Client: How does a binder cover a greasy helical surface bordered by both acidic and basic side chains? That is the problem posed by the flagellar secretion chaperone FliS from Halanaerobium.

The target sequence is: MQARSADQYKQMQIKTASPGKLLLMLYQGGLKFMKLAKKNIKAGKIEESHKNIIKAQNIILELQGTLDKKQGGEIAIQLENLYDYIYRELLQANLNKNTKHLDNVIPLVEELFLTYKEIIVNKGSKDTKKVKAEV

The starting minibinder, 78 residues long, is: ESPDEVEPLPGESPEARAARRQVRKIKRGLREDAAGIGGTSPEARRKARFLRLLFGAGNPREMERMLRAFYRDVLLDQ

Predicted structure:
Amino acid sequence: MQARSADQYKQMQIKTASPGKLLLMLYQGGLKFMKLAKKNIKAGKIEESHKNIIKAQNIILELQGTLDKKQGGEIAIQLENLYDYIYRELLQANLNKNTKHLDNVIPLVEELFLTYKEIIVNKGSKDTKKVKAEV
Amino acid sequence: ESPDEVEPLPGESPEARAARRQVRKIKRGLREDAAGIGGTSPEARRKARFLRLLFGAGNPREMERMLRAFYRDVLLDQ
Repeated sequence: MQARSADQYKQMQIKTASPGKLLLMLYQGGLKFMKLAKKNIKAGKIEESHKNIIKAQNIILELQGTLDKKQGGEIAIQLENLYDYIYRELLQANLNKNTKHLDNVIPLVEELFLTYKEIIVNKGSKDTKKVKAEV
Repeated sequence: ESPDEVEPLPGESPEARAARRQVRKIKRGLREDAAGIGGTSPEARRKARFLRLLFGAGNPREMERMLRAFYRDVLLDQ
């Protein structure tokens, strides 16, 4: 019986993750499934591509569902529209089995991921730098 | 606008190009809002709340619950 350890490990990672880490994990998961789907389409593995595209779409829906347009204002609206575009491109990739649609969206998600990661690291560095300067 | 301008890629649809421009606008906005964290003005406080909510800082339990449900479904792959 090995199923318990893998599931429990992932759940513990989620339980202990900071809020910023949770967002980064969603992005990493989406990228994983999009890149797997691209490999599946190239290999002619149609059923596998379908499963991975659906998983990527579910992550995009979760990202869109976490937006608070009241407090996020213009950026939240811009993100909602971008997530809607990504979802539609994923649908087209699945319908047409054409990696062009994945090539359109993977770089966008990568850029957003790196930007969020940069902001999280810089915020942590700023806090560390402030403590260091006071010492 | 010059800061958000992107050069067209070969064979790129107008919608795909617009999406790349949108990402540049979002990245600029996120960096500007992050630079405002720690200010005391009402605008700086609203930006700080936005960043906390965007990163899940304001709703960490809800984000955690959603991720657990999501990864459970994904890991168990039906």

Consultant: It has to bury the leucines and isoleucines while accommodating the charges around them, here using three helices. Every structure and outcome we discuss is a computed prediction, not a laboratory measurement. Each round is compared with the best design so far, the template.

Client: What comes of F to R at position 50, in the binder's second helix?

Consultant: This mutation is predicted to strengthen binding. Phenylalanine lies against target Q71, G72 and I75, whereas arginine only grazes Q71 and G72. Binder L54 now reaches target I75 and A76, although binder F55 loses target L23. Removing the ring may let L54 settle more snugly. R50 joins the template.

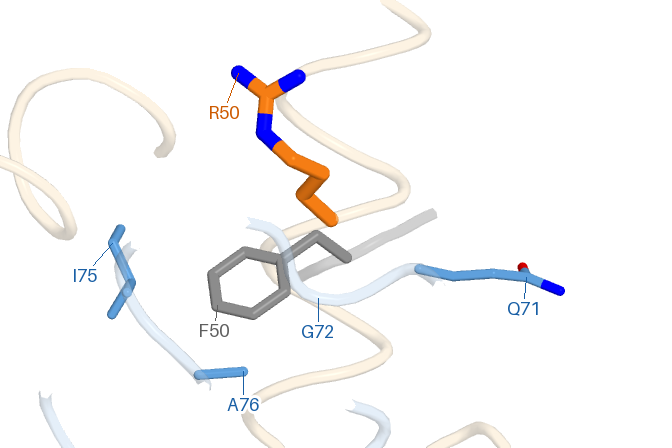
F to R at position 50 near target Q71, G72, I75 and A76, with the old side chain gray, the new one orange and target residues blue. Dashes in these pictures mark polar contacts in a single prediction; a bond that most other predictions lack is treated as absent in the text.

Client: And L to P at position 76, in the third helix?

Consultant: Predicted binding is about the same. Neither residue keeps a steady hold on the target, and proline may be tolerated because the helix is ending anyway. Binder D77 loses its salt bridge to target K55. The template keeps L76.

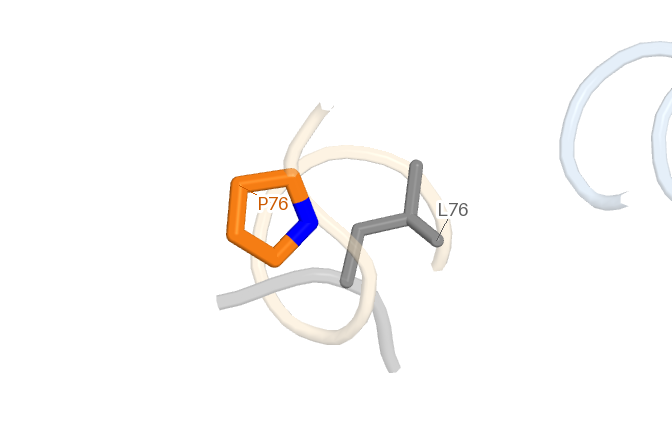
L to P at position 76, with the old binder overlaid on the new pose and no target residue near enough to draw.

Client: What about F to T at position 55, in the second helix?

Consultant: The variant is expected to be a comparable binder. Threonine still touches target Y116 and I120 but gives up I119. Binder L51 takes over that contact and binder L54 gains a backbone hydrogen bond with target Y116, which may compensate. F55 stays.

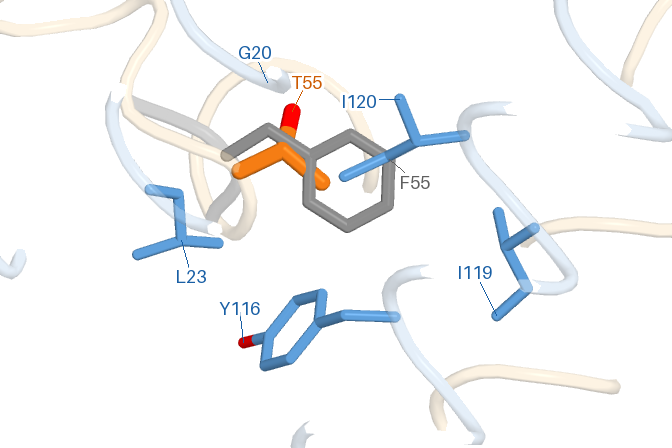
F to T at position 55, with target G20, L23, Y116, I119 and I120.

Client: How does E to W at position 64, in the third helix, fare?

Consultant: It is predicted to leave binding much as it is. Glutamate rests against target I14, while tryptophan lies along A17, S18, P19 and L22. Binder M63 loses target L22 and L23, so the ring may merely trade one set of contacts for another. E64 remains.

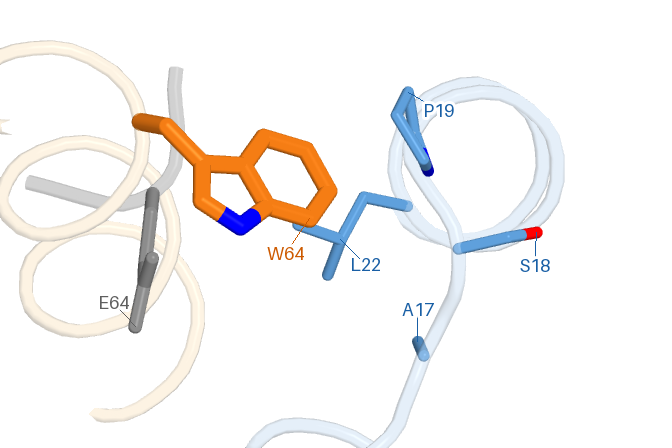
E to W at position 64 near target A17, S18, P19 and L22, with the old binder overlaid on the new pose.

Client: Suppose that helix takes both L to R at position 67 and F to V at position 70?

Consultant: That design is expected to be a stronger binder. The pose shifts, and position 70 leaves target N58, I59 and E62 for I14, L22, M25 and L26, the hydrophobic patch previously under binder L67. Arginine keeps target I14 and L22 and hydrogen bonds to the backbone of I14 and K15. Valine plausibly suits that nonpolar patch, but neither mutation can be credited alone. Both enter the template.

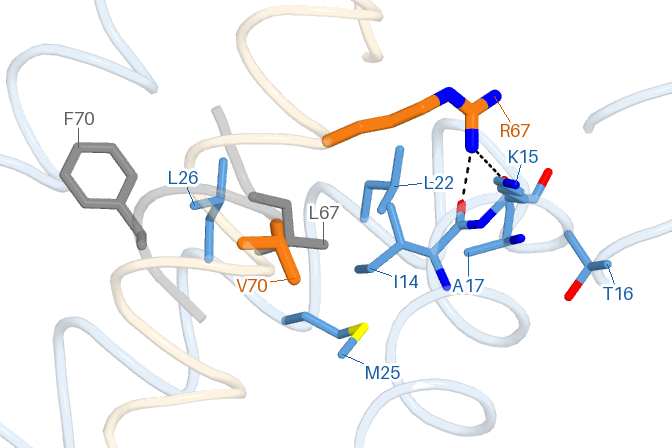
L to R at position 67 and F to V at position 70, with target I14, K15, L22, M25 and L26.

Client: What does R to D at position 52 do in the second helix?

Consultant: Little changes in predicted binding. Arginine touches K132 and V135 in the target's tail, and aspartate has no lasting partner, suggesting that the tail contributes little. R52 is retained.

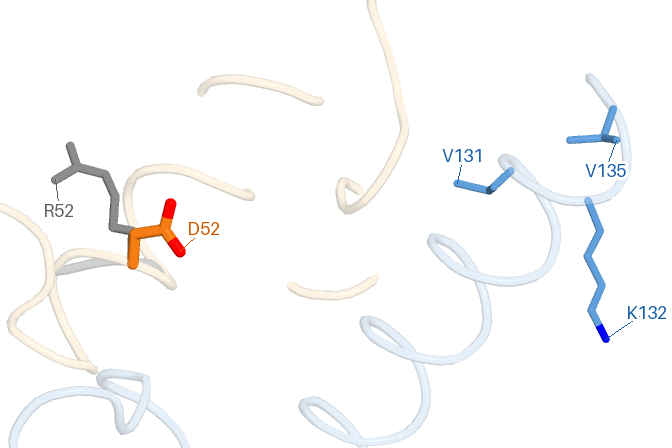
R to D at position 52, with target V131, K132 and V135.

Client: And K to R at position 27, in the first helix?

Consultant: Binding is expected to stay level. Both residues form a salt bridge with target E111 and touch T115. Arginine adds hydrogen bonds to T115 and the E111 backbone, but lysine may already supply what matters, the positive charge. The template keeps K27.

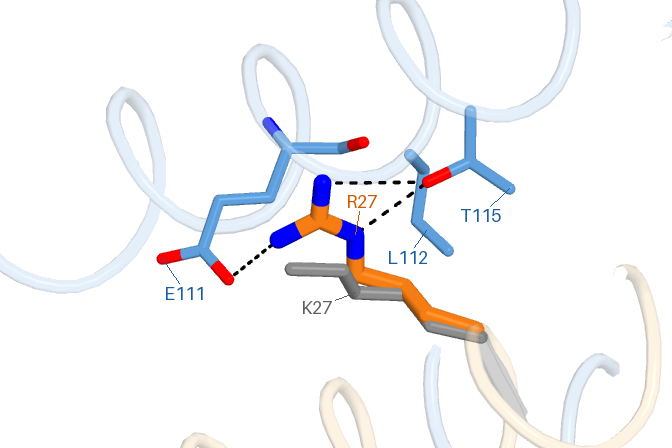
K to R at position 27, with target E111, L112 and T115.

Client: What about M to I at position 63 with R to A at position 67, in the third helix?

Consultant: Together they are predicted to have little effect on binding. Isoleucine meets target P19 as methionine does. Alanine retains target L22 but loses I14 and the backbone hydrogen bonds, so those bonds seem dispensable. Neither mutation is carried forward.

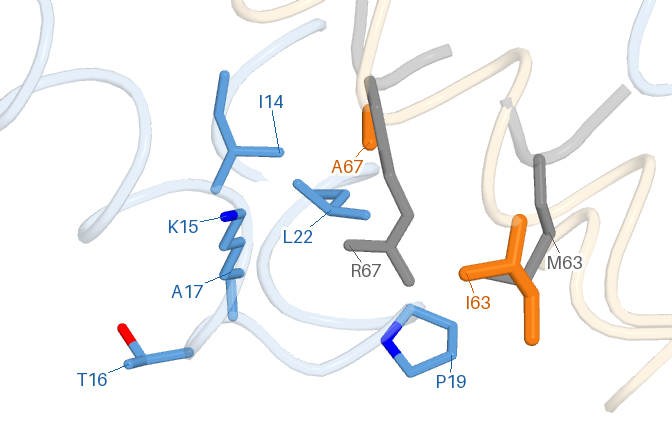
M to I at position 63 and R to A at position 67, with target I14, K15, P19 and L22.

Client: How about K to Y at position 25, in the first helix?

Consultant: This is expected to be a similar binder. Lysine only brushes target Q78, and tyrosine only brushes I75 and Q78. The position appears too peripheral for a ring to bury much surface, and K25 stays.

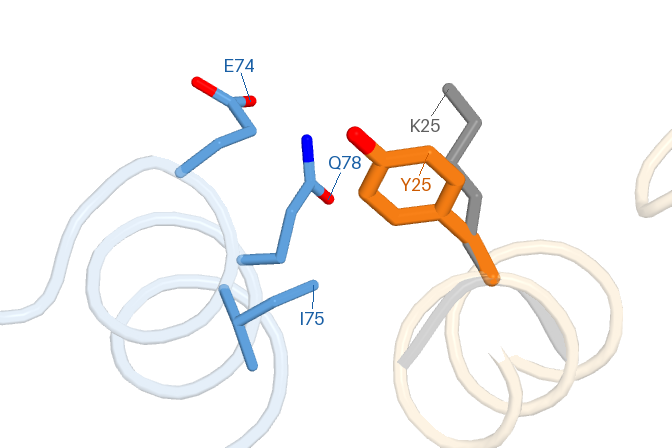
K to Y at position 25, with target E74, I75 and Q78.

Client: What follows from L to Q at position 53, in the second helix, with A to Y at position 57, in the loop after it?

Consultant: Predicted binding hardly moves. Position 53 still meets target Q71 and position 57 still meets target P19, so neither side chain finds a new partner. The template is unchanged.

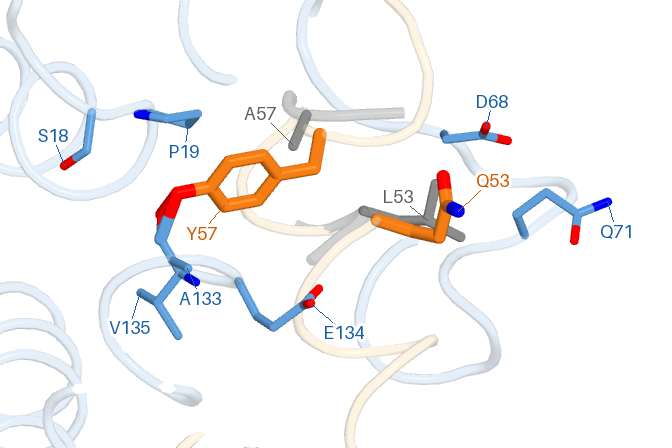
L to Q at position 53 and A to Y at position 57, with target S18, P19, D68 and Q71.

Client: And R to Q at position 67, on its own?

Consultant: It is predicted to neither strengthen nor weaken binding appreciably. Glutamine stays against target I14 and L22 without arginine's backbone hydrogen bonds. The earlier paired gain therefore probably owes more to V70, the removal of L67 or the shifted pose than to arginine's charge. R67 remains in the template.

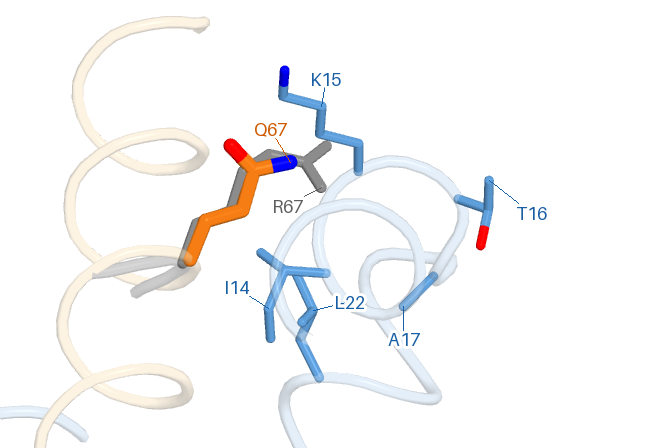
R to Q at position 67, with target I14, K15 and L22.

Client: What happens with A to L at position 69, in the third helix?

Consultant: The expected binding is about equal. Leucine keeps alanine's contact with target E62 and extends to L26 and I59, while binder V70 loses target L22. These changes may offset each other, and A69 is kept.

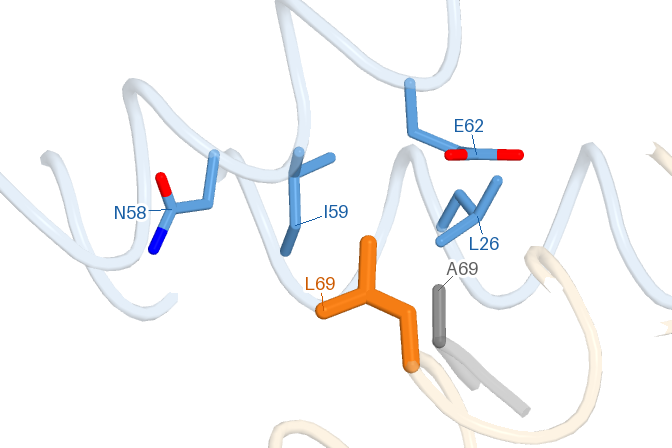
A to L at position 69, with target L26, N58, I59 and E62.

Client: And D to M at position 77, in the binder's tail?

Consultant: This round is predicted to leave binding essentially unchanged. Methionine preserves contact with target F33 and K55 but cannot form aspartate's salt bridges with K32 and K55. Those bridges may be worth little where water competes for the charges. D77 stays.

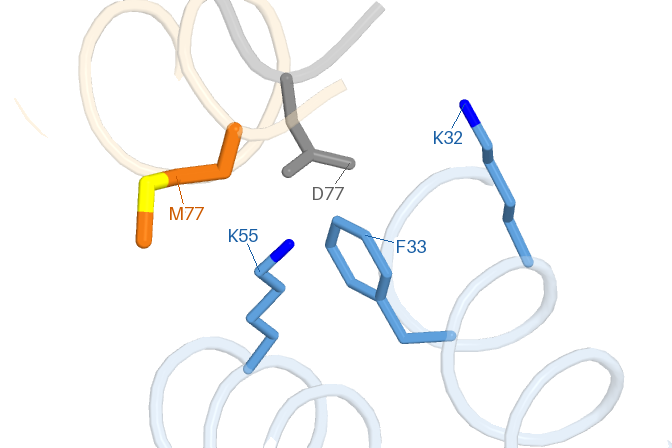
D to M at position 77, with target K32, F33 and K55.

Client: What about L to Y at position 53?

Consultant: Tyrosine is predicted to strengthen binding. The template's leucine touches target Q71, while the ring spans D68 and Q71. Binder R50 and L54 also close onto target G72. A broad ring with a polar tip may suit this polar edge better than leucine or the glutamine of the paired round. Y53 joins the template.

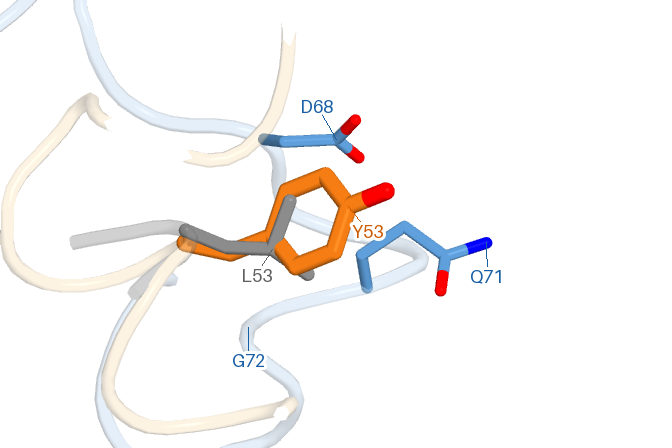
L to Y at position 53, with target D68, Q71 and G72.

Client: How does I to V at position 26, in the first helix, turn out?

Consultant: It is expected to give an equivalent binder. Valine retains target Q78, L79, L82 and L112 and picks up I75, which binder L30 loses. Either branched hydrophobic side chain seems to fit, and I26 is retained.

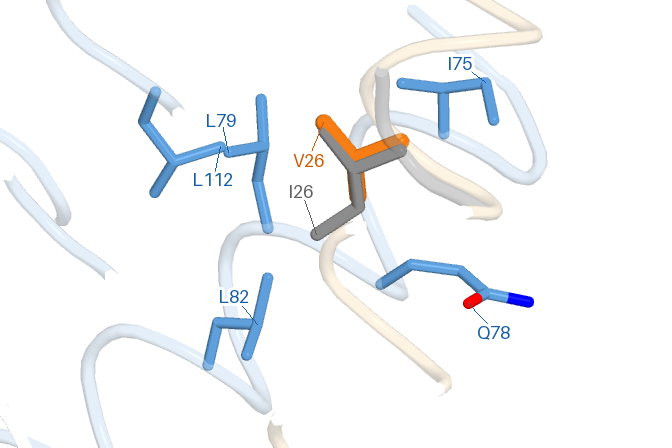
I to V at position 26, with target I75, Q78, L79, L82 and L112.

Client: What of L to E at position 54, in the second helix, with A to I at position 69, in the third?

Consultant: That variant is expected to be a weaker binder. Glutamate keeps target I75 and the backbone hydrogen bond with Y116 but loses G72 and A76. Position 69 touches target E62 either way. A charge in a nonpolar pocket is the likelier cause, especially as position 69 tolerates leucine, but neither mutation appears alone. Both are left out.

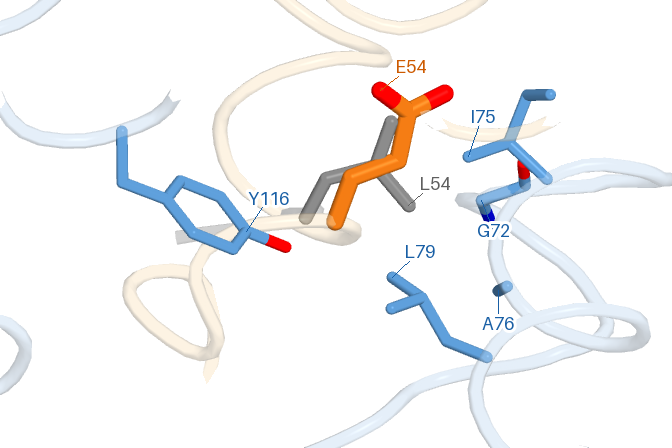
L to E at position 54, with target G72, I75, A76, L79 and Y116.

Client: And R to H at position 72, in the third helix?

Consultant: Binding is predicted to hold steady. Histidine gives up arginine's salt bridge with target E62 and finds no stable replacement, so this charge pair also seems optional. The template keeps R72.

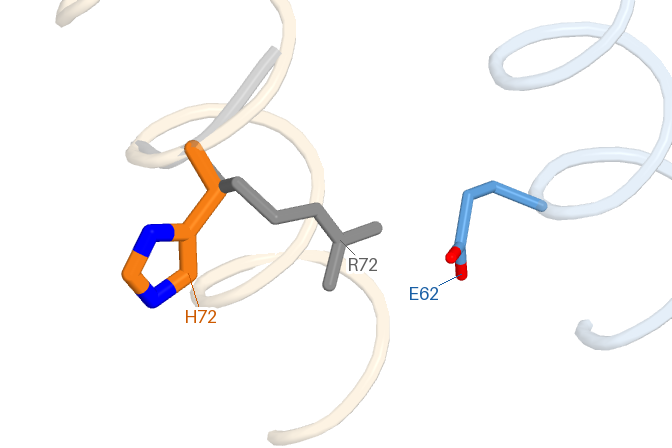
R to H at position 72, with target E62.

Client: Which design comes out best overall?

Consultant: The one combining F to R at position 50, L to Y at position 53, L to R at position 67 and F to V at position 70. It is expected to be a far stronger binder than the start, and its interface is modelled with confidence.

Its sequence is: ESPDEVEPLPGESPEARAARRQVRKIKRGLREDAAGIGGTSPEARRKARRLRYLFGAGNPREMERMRRAVYRDVLLDQ

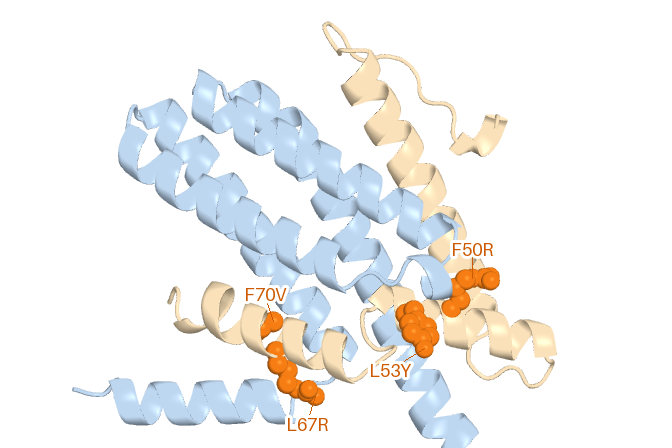
The whole final complex, with the target pale blue, the binder pale orange and side chains that differ from the start as orange spheres.

Client: So what does this target want from a binder?

Consultant: The predictions favor a hydrophobic center with polar edges. Binder V23, I26 and L30 cover the surface around target L79, L82, L112 and Y116. Binder L54 sits against target G72, I75 and A76, while binder M66 and V70 cover target L22 and L26. Positions 23, 30 and 66 are never varied, so their importance is inferred from contacts alone.

Around that center, the favored binder residues are arginine over phenylalanine at 50, tyrosine at 53, and a compact valine at 70 alongside arginine or glutamine at 67. Binder K27 and R31 complement target E111 and E118, though the salt bridges from binder positions 72 and 77 can each go at little predicted cost. Extra bulk at 25, 64 or 69 brings no clear gain. The main thing to avoid is probably a charge at 54, where the predictions favor keeping leucine.